# Tuning a nanobody against phosphoribosyl-ATP pyrophosphatase

The target is phosphoribosyl-ATP pyrophosphatase, a histidine biosynthesis enzyme from Alphaproteobacteria, and the binder is a 112-residue nanobody. Every structure and binding effect here is computed rather than measured.

Target sequence: MNNVTPLPDRAPEGRTLGAVIDDLVDIIASRVGADPKQSYTASLLSGGPGKCAKKLGEEGVEAALAAVSGDKAALAGEAADVLFHLLVTLQVCGVTADEAAAALNARKGVSGHDEKKQRGVTVTQSEG

Starting nanobody: EVQLVESGGGLVQAGGSLRLSCVASGIDVSLNIMAWYRQPPGNERDWVATIYRRYINYADSVKGRFTVSRDNAKNTLYLQMNSLEPEDTATYYCWDGTKKIWGQGTLVTVSS

Predicted starting complex, target first:
């Protein structure tokens, strides 16, 4: 039995993942301080960074297993779980979604290989 | 400096209404996670409601009777309390959940 408070009504059909994530960020923030018995999100938030991090890691493993199995529907569900728990973890740790977005934007248009070259004129690749 | 100053508490008969205000300085109530809590006499603080952007969540015990709102121009958070019951007697606190700052509270006493 799932105790989580559902999202408002439902996301309109045709919404992009980005738009859904924007709503989730705000919904999660609005559950800060809420009664853990009334909301699964609140139970995660009240449990602290350790609990949230453990749950995020578990969902990451489930997503990896779903990816290897070839079950597309399972993977879509696990991807949603990973995204949800990542956002909860950001909230409980005091990292804003805008800070994560800024980090992603800094990498936009620059590959991982190119980014390492640009970052580390004096830094070796072994440092990462 | 962040300050949250609650007002509007007082003595009211059961079935009555009150509106509490929380005037904020040093933060923007429209950008922060804001909440109301209450502490009944001799008890711990209980969560009442949280507002962030367009989303508001209420404790089950107050749903339908209490309404949170804010006036961004006055940087003020409100708690409209209707159909008050003696069990609503408490000191009510405004809380900034982003900065983790409490107001000093305002006492509400509901007489039967």

Numbering runs sequentially along each chain, not by an antibody scheme. The nanobody sits where a target helix, carrying Asp26 to Arg31, gives way to a loop running from Val32 through Ser39.

CDR2 supplies most of the contact. Its Tyr52 and Tyr55 lie against the helix, Arg53 and Arg54 form salt bridges with the target's Asp26 and Asp23, and Thr50 and Asn57 hydrogen-bond around the helix's end. The target's loop meets the nanobody's Ile33, Trp47, Tyr58, Asp60 and Trp95. This design is the first running best.

## Mutant 1: Y52H+R54Q+Y55N

Bearing Y52H+R54Q+Y55N, the nanobody is predicted to bind far less strongly. The swaps shrink the tyrosines covering the target's helix and remove the charge paired with its Asp23. No reliable pose emerges, so the new contacts are unknown.

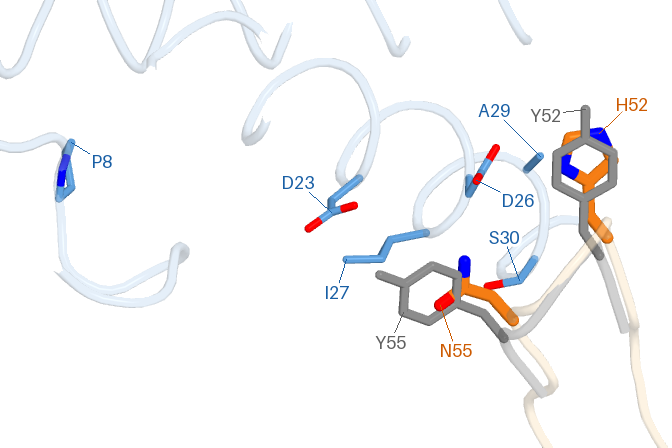
Y55N and Y52H near the target's Asp26, Ile27 and Ser30, with old side chains gray, new ones orange and target residues blue. Only one of the repeated predictions is pictured each time, with dashes for its possible hydrogen bonds; some don't hold up in repeat predictions, and the text doesn't count them.

## Mutant 2: I33L+Y52F

I33L+Y52F is expected to leave the nanobody much less able to bind. Ile33, in CDR1, rests on the target's Ala29 and Val32, and Tyr52 shares Ala29. Moving a branch and deleting a hydroxyl look mild, yet the complex becomes uncertain, perhaps because this patch demands an exact fit.

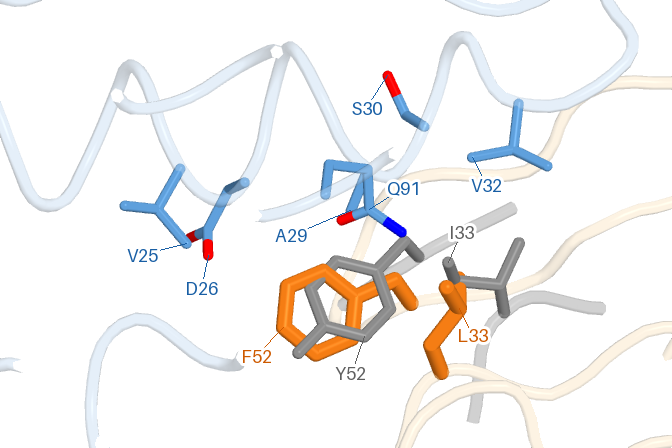
Y52F and I33L beside the target's Asp26, Ala29 and Val32.

## Mutant 3: I33V+Y55R+N57Q

For I33V+Y55R+N57Q, predicted affinity is far lower than the running best's. Valine has less reach, arginine puts charge beside the target's nonpolar Ile27, and glutamine lengthens the side chain bonded to its Ser30. Without a dependable pose, none can be singled out.

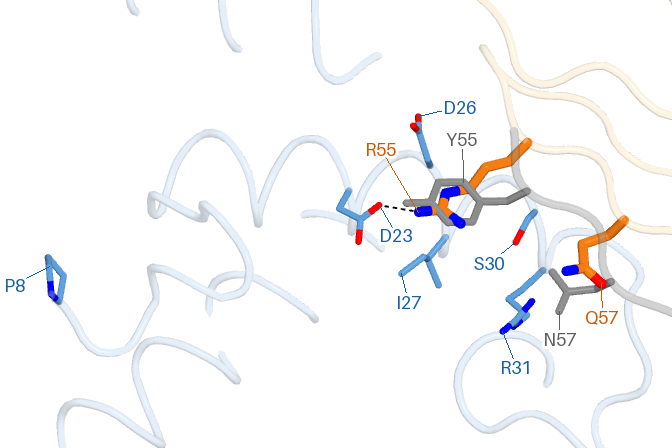
Y55R and N57Q near the target's Ile27 and Ser30.

## Mutant 4: N57P+Y58R

With N57P+Y58R, the nanobody is predicted to bind less strongly. Pro57 leans on the target's Ser30 and Arg31 but cannot make asparagine's hydrogen bonds. Arg58 only grazes target Gln38, losing its backbone bond there. The nanobody's Thr50 and Asp60 also lose bonds, to Val32 and Gln38, so a frayed polar network is the likely cost.

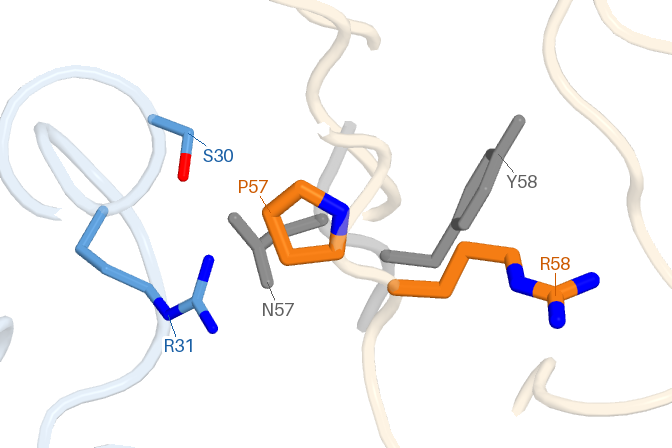
N57P and Y58R with the target's Ser30 and Arg31.

## Mutant 5: N32Y+R53K

N32Y+R53K is expected to weaken binding sharply. The nanobody's Asn32 has no steady contact, and lysine keeps the charge that Arg53 offers the target's Asp26. The old contacts don't explain why the pose becomes uncertain.

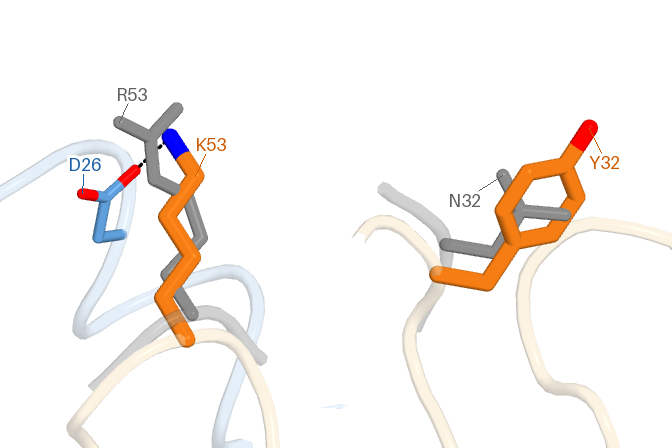
R53K and N32Y with the target's Asp26.

## Mutant 6: I33F+R54K+Y55N

Predicted affinity for I33F+R54K+Y55N is much lower, with no trustworthy pose. Lysine retains the charge facing target Asp23, but phenylalanine may crowd the Ala29 and Val32 patch, and asparagine offers Ile27 little nonpolar surface.

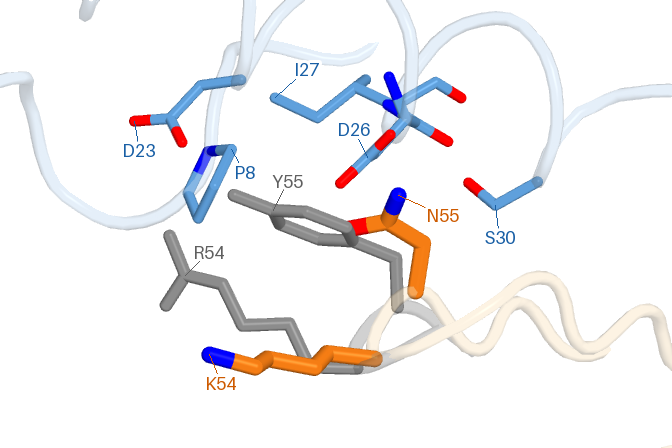
Y55N and R54K, laid onto the earlier pose, near the target's Asp23 and Ile27.

## Mutant 7: Y52W+A59W

Carrying Y52W+A59W, the nanobody is predicted to bind far more weakly and has no settled position. Tyr52 already lies against the target's Asp26, Ala29 and Ser30, where a larger ring may not fit. Ala59 only brushes Gln38, and that swap's share is unknown.

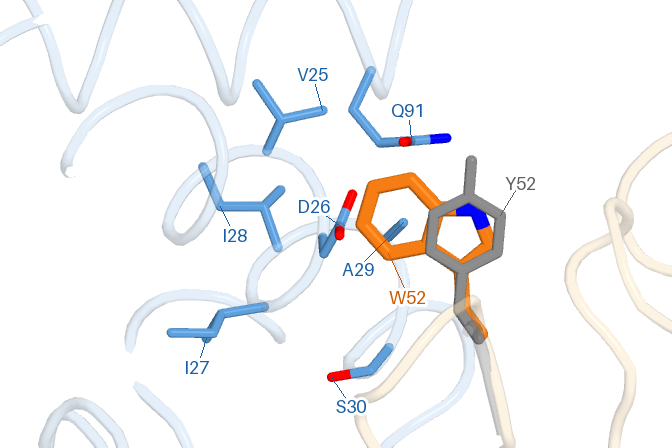
Y52W, laid onto the earlier pose, against the target's Asp26, Ala29 and Ser30.

## Mutant 8: I33V+R53K+K100Q

I33V+R53K+K100Q should, by prediction, make binding much poorer. Lys100, in CDR3, has no steady contact, while the other swaps alter the partners of target Ala29, Val32 and Asp26. A looser fit there is plausible, but the pose is too uncertain to tell.

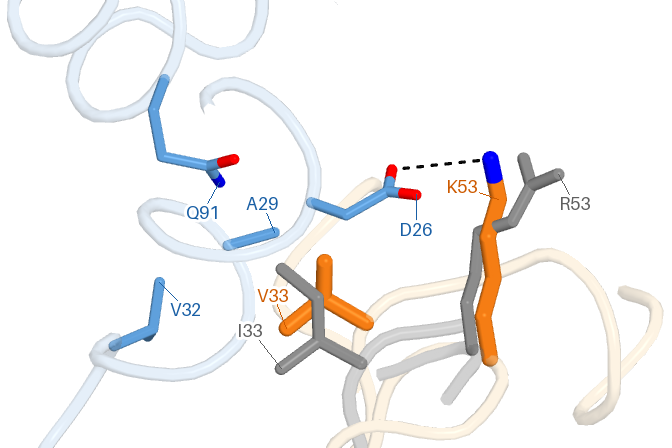
I33V and R53K near the target's Asp26, Ala29 and Val32.

## Mutant 9: Y55F+N57L

For Y55F+N57L, computed affinity falls far below the running best's. Phenylalanine keeps a ring for the target's Ile27, but leucine's side chain cannot hydrogen-bond to Ser30. That loss may matter, though no clear pose confirms it.

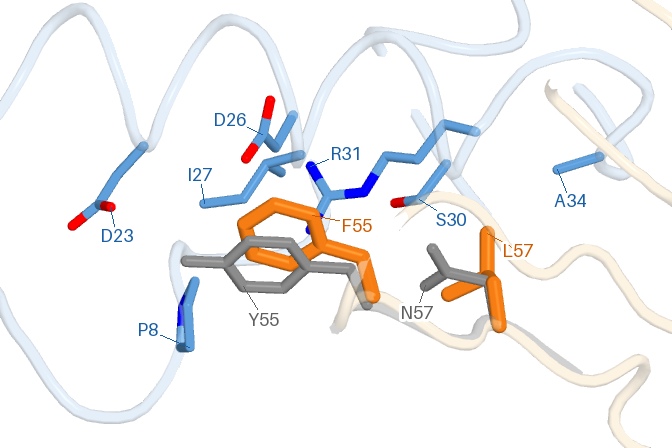
Y55F and N57L, laid onto the earlier pose, near the target's Ile27 and Ser30.

## Mutant 10: T50N+N57Y

Bearing T50N+N57Y, the nanobody is predicted to bind more strongly. Asn50 keeps threonine's bond to the target's Val32 backbone and adds one to the Ser30 backbone, which Asn57 used to hold. Tyr57 instead stretches across target Arg31, Ala34, Gln38 and Ser39, hydrogen-bonding to Gln38's backbone and side chain. Elsewhere, the nanobody's Tyr55 gains a bond to Asp23 and its Trp95 reaches Gly33.

The swaps seem complementary, with one taking over the helix end as the other reaches into the loop. Both carry forward as the new running best.

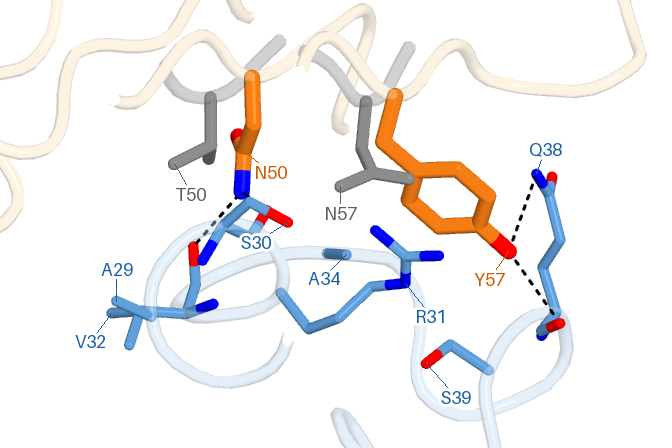
N57Y and T50N among the target's Ser30, Val32, Ala34 and Gln38.

## Mutant 11: Y55I+Y58M+A59F

Y55I+Y58M+A59F is expected to leave the nanobody better able to bind. Ile55 keeps contact with the target's Asp26 and Ile27 and adds Ser30. Met58 preserves the backbone bond to Gln38, which needs no ring, and Phe59 settles against target Asp35, where alanine merely skimmed Gln38.

The added packing apparently outweighs losing the hydrogen bond from position 55 and the salt bridge from Arg54, both to target Asp23. All three swaps join the running best.

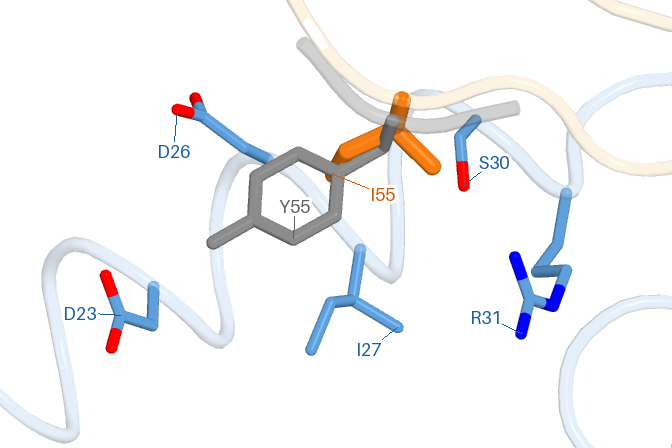
Y55I against the target's Asp26, Ile27 and Ser30.

## Mutant 12: R53K+G97N

Predicted affinity for R53K+G97N is about the same. Lys53 keeps the salt bridge to target Asp26 and also rests against it, while Asn97, like glycine, hardly meets Val32. The nanobody's Ile33 and Trp95 slip off Val32, and its Tyr37 loses a bond to the Gly33 backbone. Lysine evidently can serve in this background, but neither swap is kept.

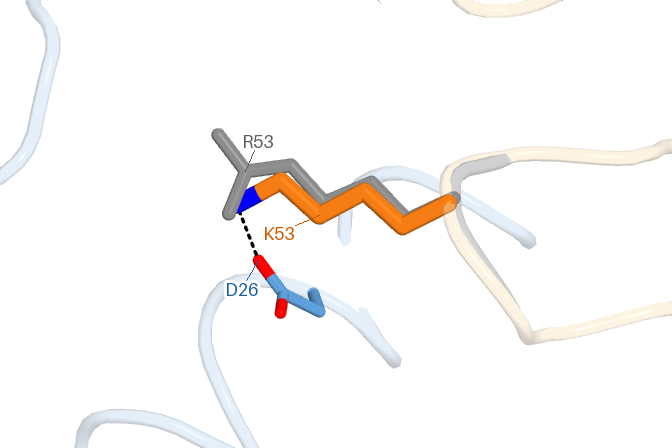
R53K beside the target's Asp26.

## Mutant 13: Y57F+G97R

With Y57F+G97R, the nanobody is predicted to bind far less strongly, and its placement is unclear. Phenylalanine lacks the hydroxyl that lets tyrosine's side chain hydrogen-bond to target Gln38. Arginine also adds bulk and charge near Val32, so either could be responsible.

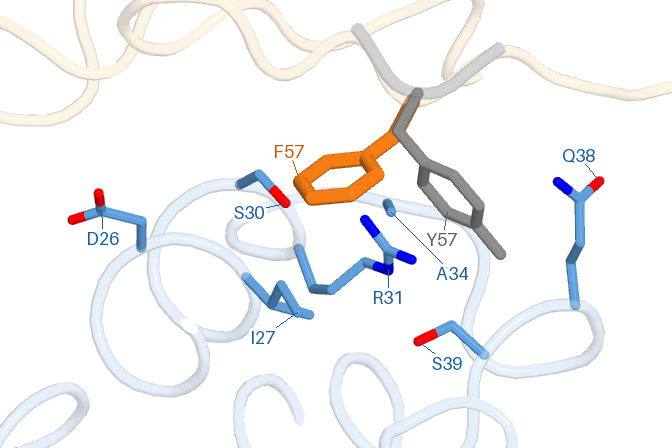
Y57F, laid onto the earlier pose, near the target's Arg31 and Gln38.

## Mutant 14: Y57N+F59A

Y57N+F59A is expected to cut binding severely. Both positions revert to their small starting residues, removing the rings that cover the target's loop around Ala34, Asp35 and Gln38. No reliable pose remains, suggesting that the other retained swaps depend on at least one ring.

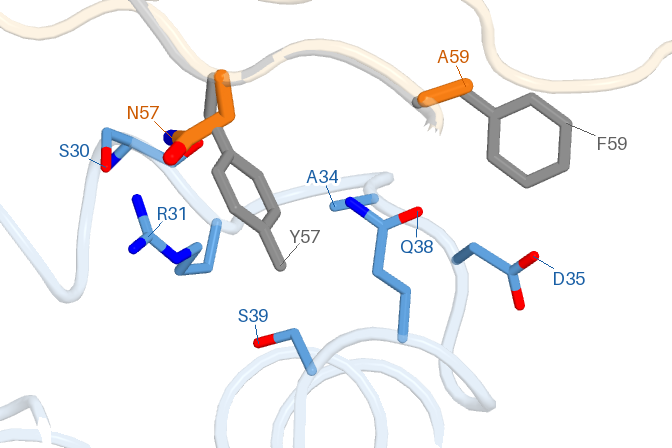
Y57N and F59A, laid onto the earlier pose, near the target's Asp35 and Gln38.

## Mutant 15: N50W+F59H

For N50W+F59H, predicted affinity is far lower and the pose uncertain. Tryptophan is probably too bulky to copy Asn50's bonds to the target's Ser30 and Val32 backbone. Histidine also offers Asp35 a smaller, more polar ring.

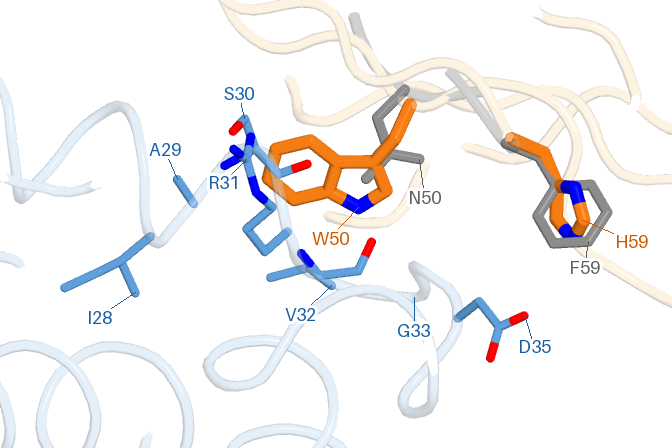
N50W and F59H, laid onto the earlier pose, near the target's Ser30, Val32 and Asp35.

## Mutant 16: I55Y+M58Y

Bearing I55Y+M58Y, the nanobody is predicted to bind less strongly. Tyr55 regains its hydrogen bond to target Asp23, and Arg54 its salt bridge, but position 55 loses contact with Ser30. The backbone bond from position 58 to Gln38 persists. A close fit on the helix seems worth more than reaching Asp23, although the swaps aren't tested separately.

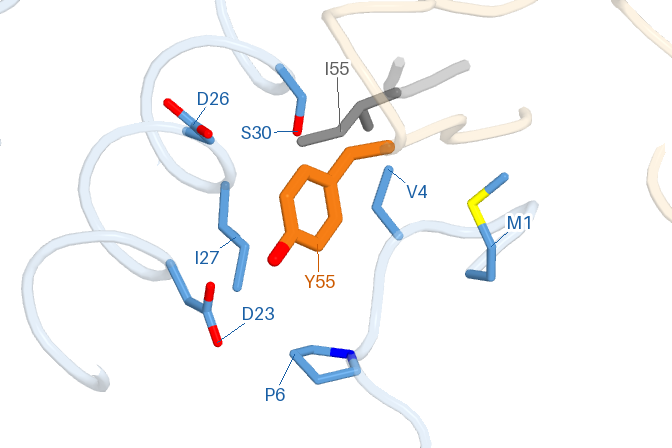
I55Y near the target's Asp23, Asp26, Ile27 and Ser30.

## Mutant 17: I33L+Y52A+Y57W

I33L+Y52A+Y57W is expected to leave the nanobody far less able to bind, with no convincing pose. Alanine strips a ring from the target's helix, leucine reshapes the contact with Val32, and tryptophan cannot copy tyrosine's bonding geometry at Gln38. Any of these could contribute.

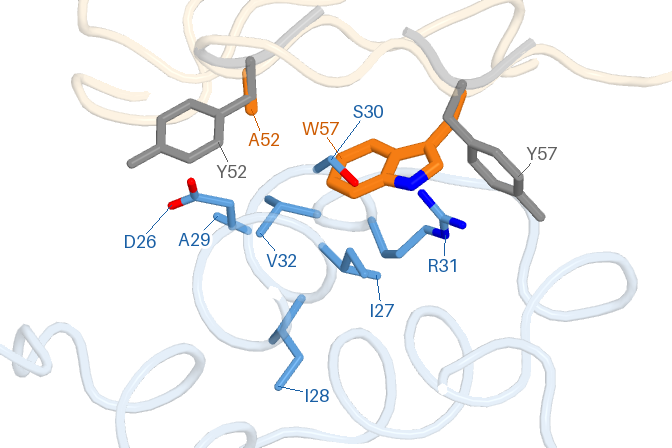
Y57W and Y52A, laid onto the earlier pose, near the target's Asp26, Ser30 and Arg31.

## Mutant 18: Y57P+G97T

Predicted affinity for Y57P+G97T is much lower. Proline has neither tyrosine's reach across the target's loop nor its hydroxyl. That seems a likelier cause than threonine at the fringe of Val32, but the pose is too uncertain to check.

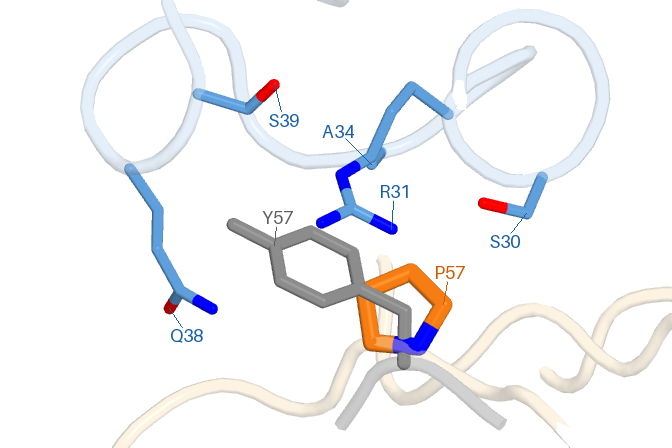
Y57P, laid onto the earlier pose, near the target's Arg31, Ala34 and Gln38.

## What this target wants

The best design overall is mutant 11, which carries T50N+Y55I+N57Y+Y58M+A59F. It is predicted to bind far better than the start, with a confidently modelled interface.

Final nanobody: EVQLVESGGGLVQAGGSLRLSCVASGIDVSLNIMAWYRQPPGNERDWVANIYRRIIYMFDSVKGRFTVSRDNAKNTLYLQMNSLEPEDTATYYCWDGTKKIWGQGTLVTVSS

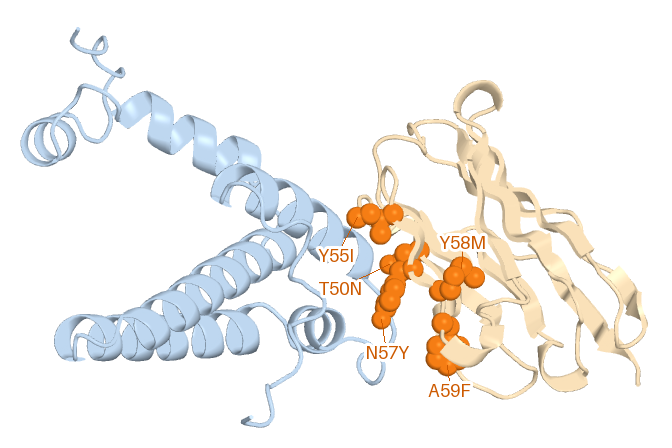
The final complex, with the target pale blue, the nanobody pale orange and side chains that differ from the start as orange spheres.

Along the target's helix, the predictions favor a nanobody with Tyr52 over Ala29 and Ser30, a compact nonpolar Ile55 against Ile27, and a positive charge at 53 for Asp26. At the helix's end, they favor a small amide, Asn50, bonding to the target backbone.

On the target's loop, they favor Tyr57, with a ring for packing and a hydroxyl for Gln38, and Phe59 against Asp35. The nanobody's Met58 and Asp60 also hold Gln38, while its Ile33, Tyr37, Trp47 and Trp95 cover the stretch from Val32 to Asp35.

The predictions discourage replacing Ile33 or Tyr52, putting bulk at 50 or proline at 57, and sacrificing helix contact to reach the target's Asp23. Every mutant changes several residues at once, so these preferences are inferred from combinations.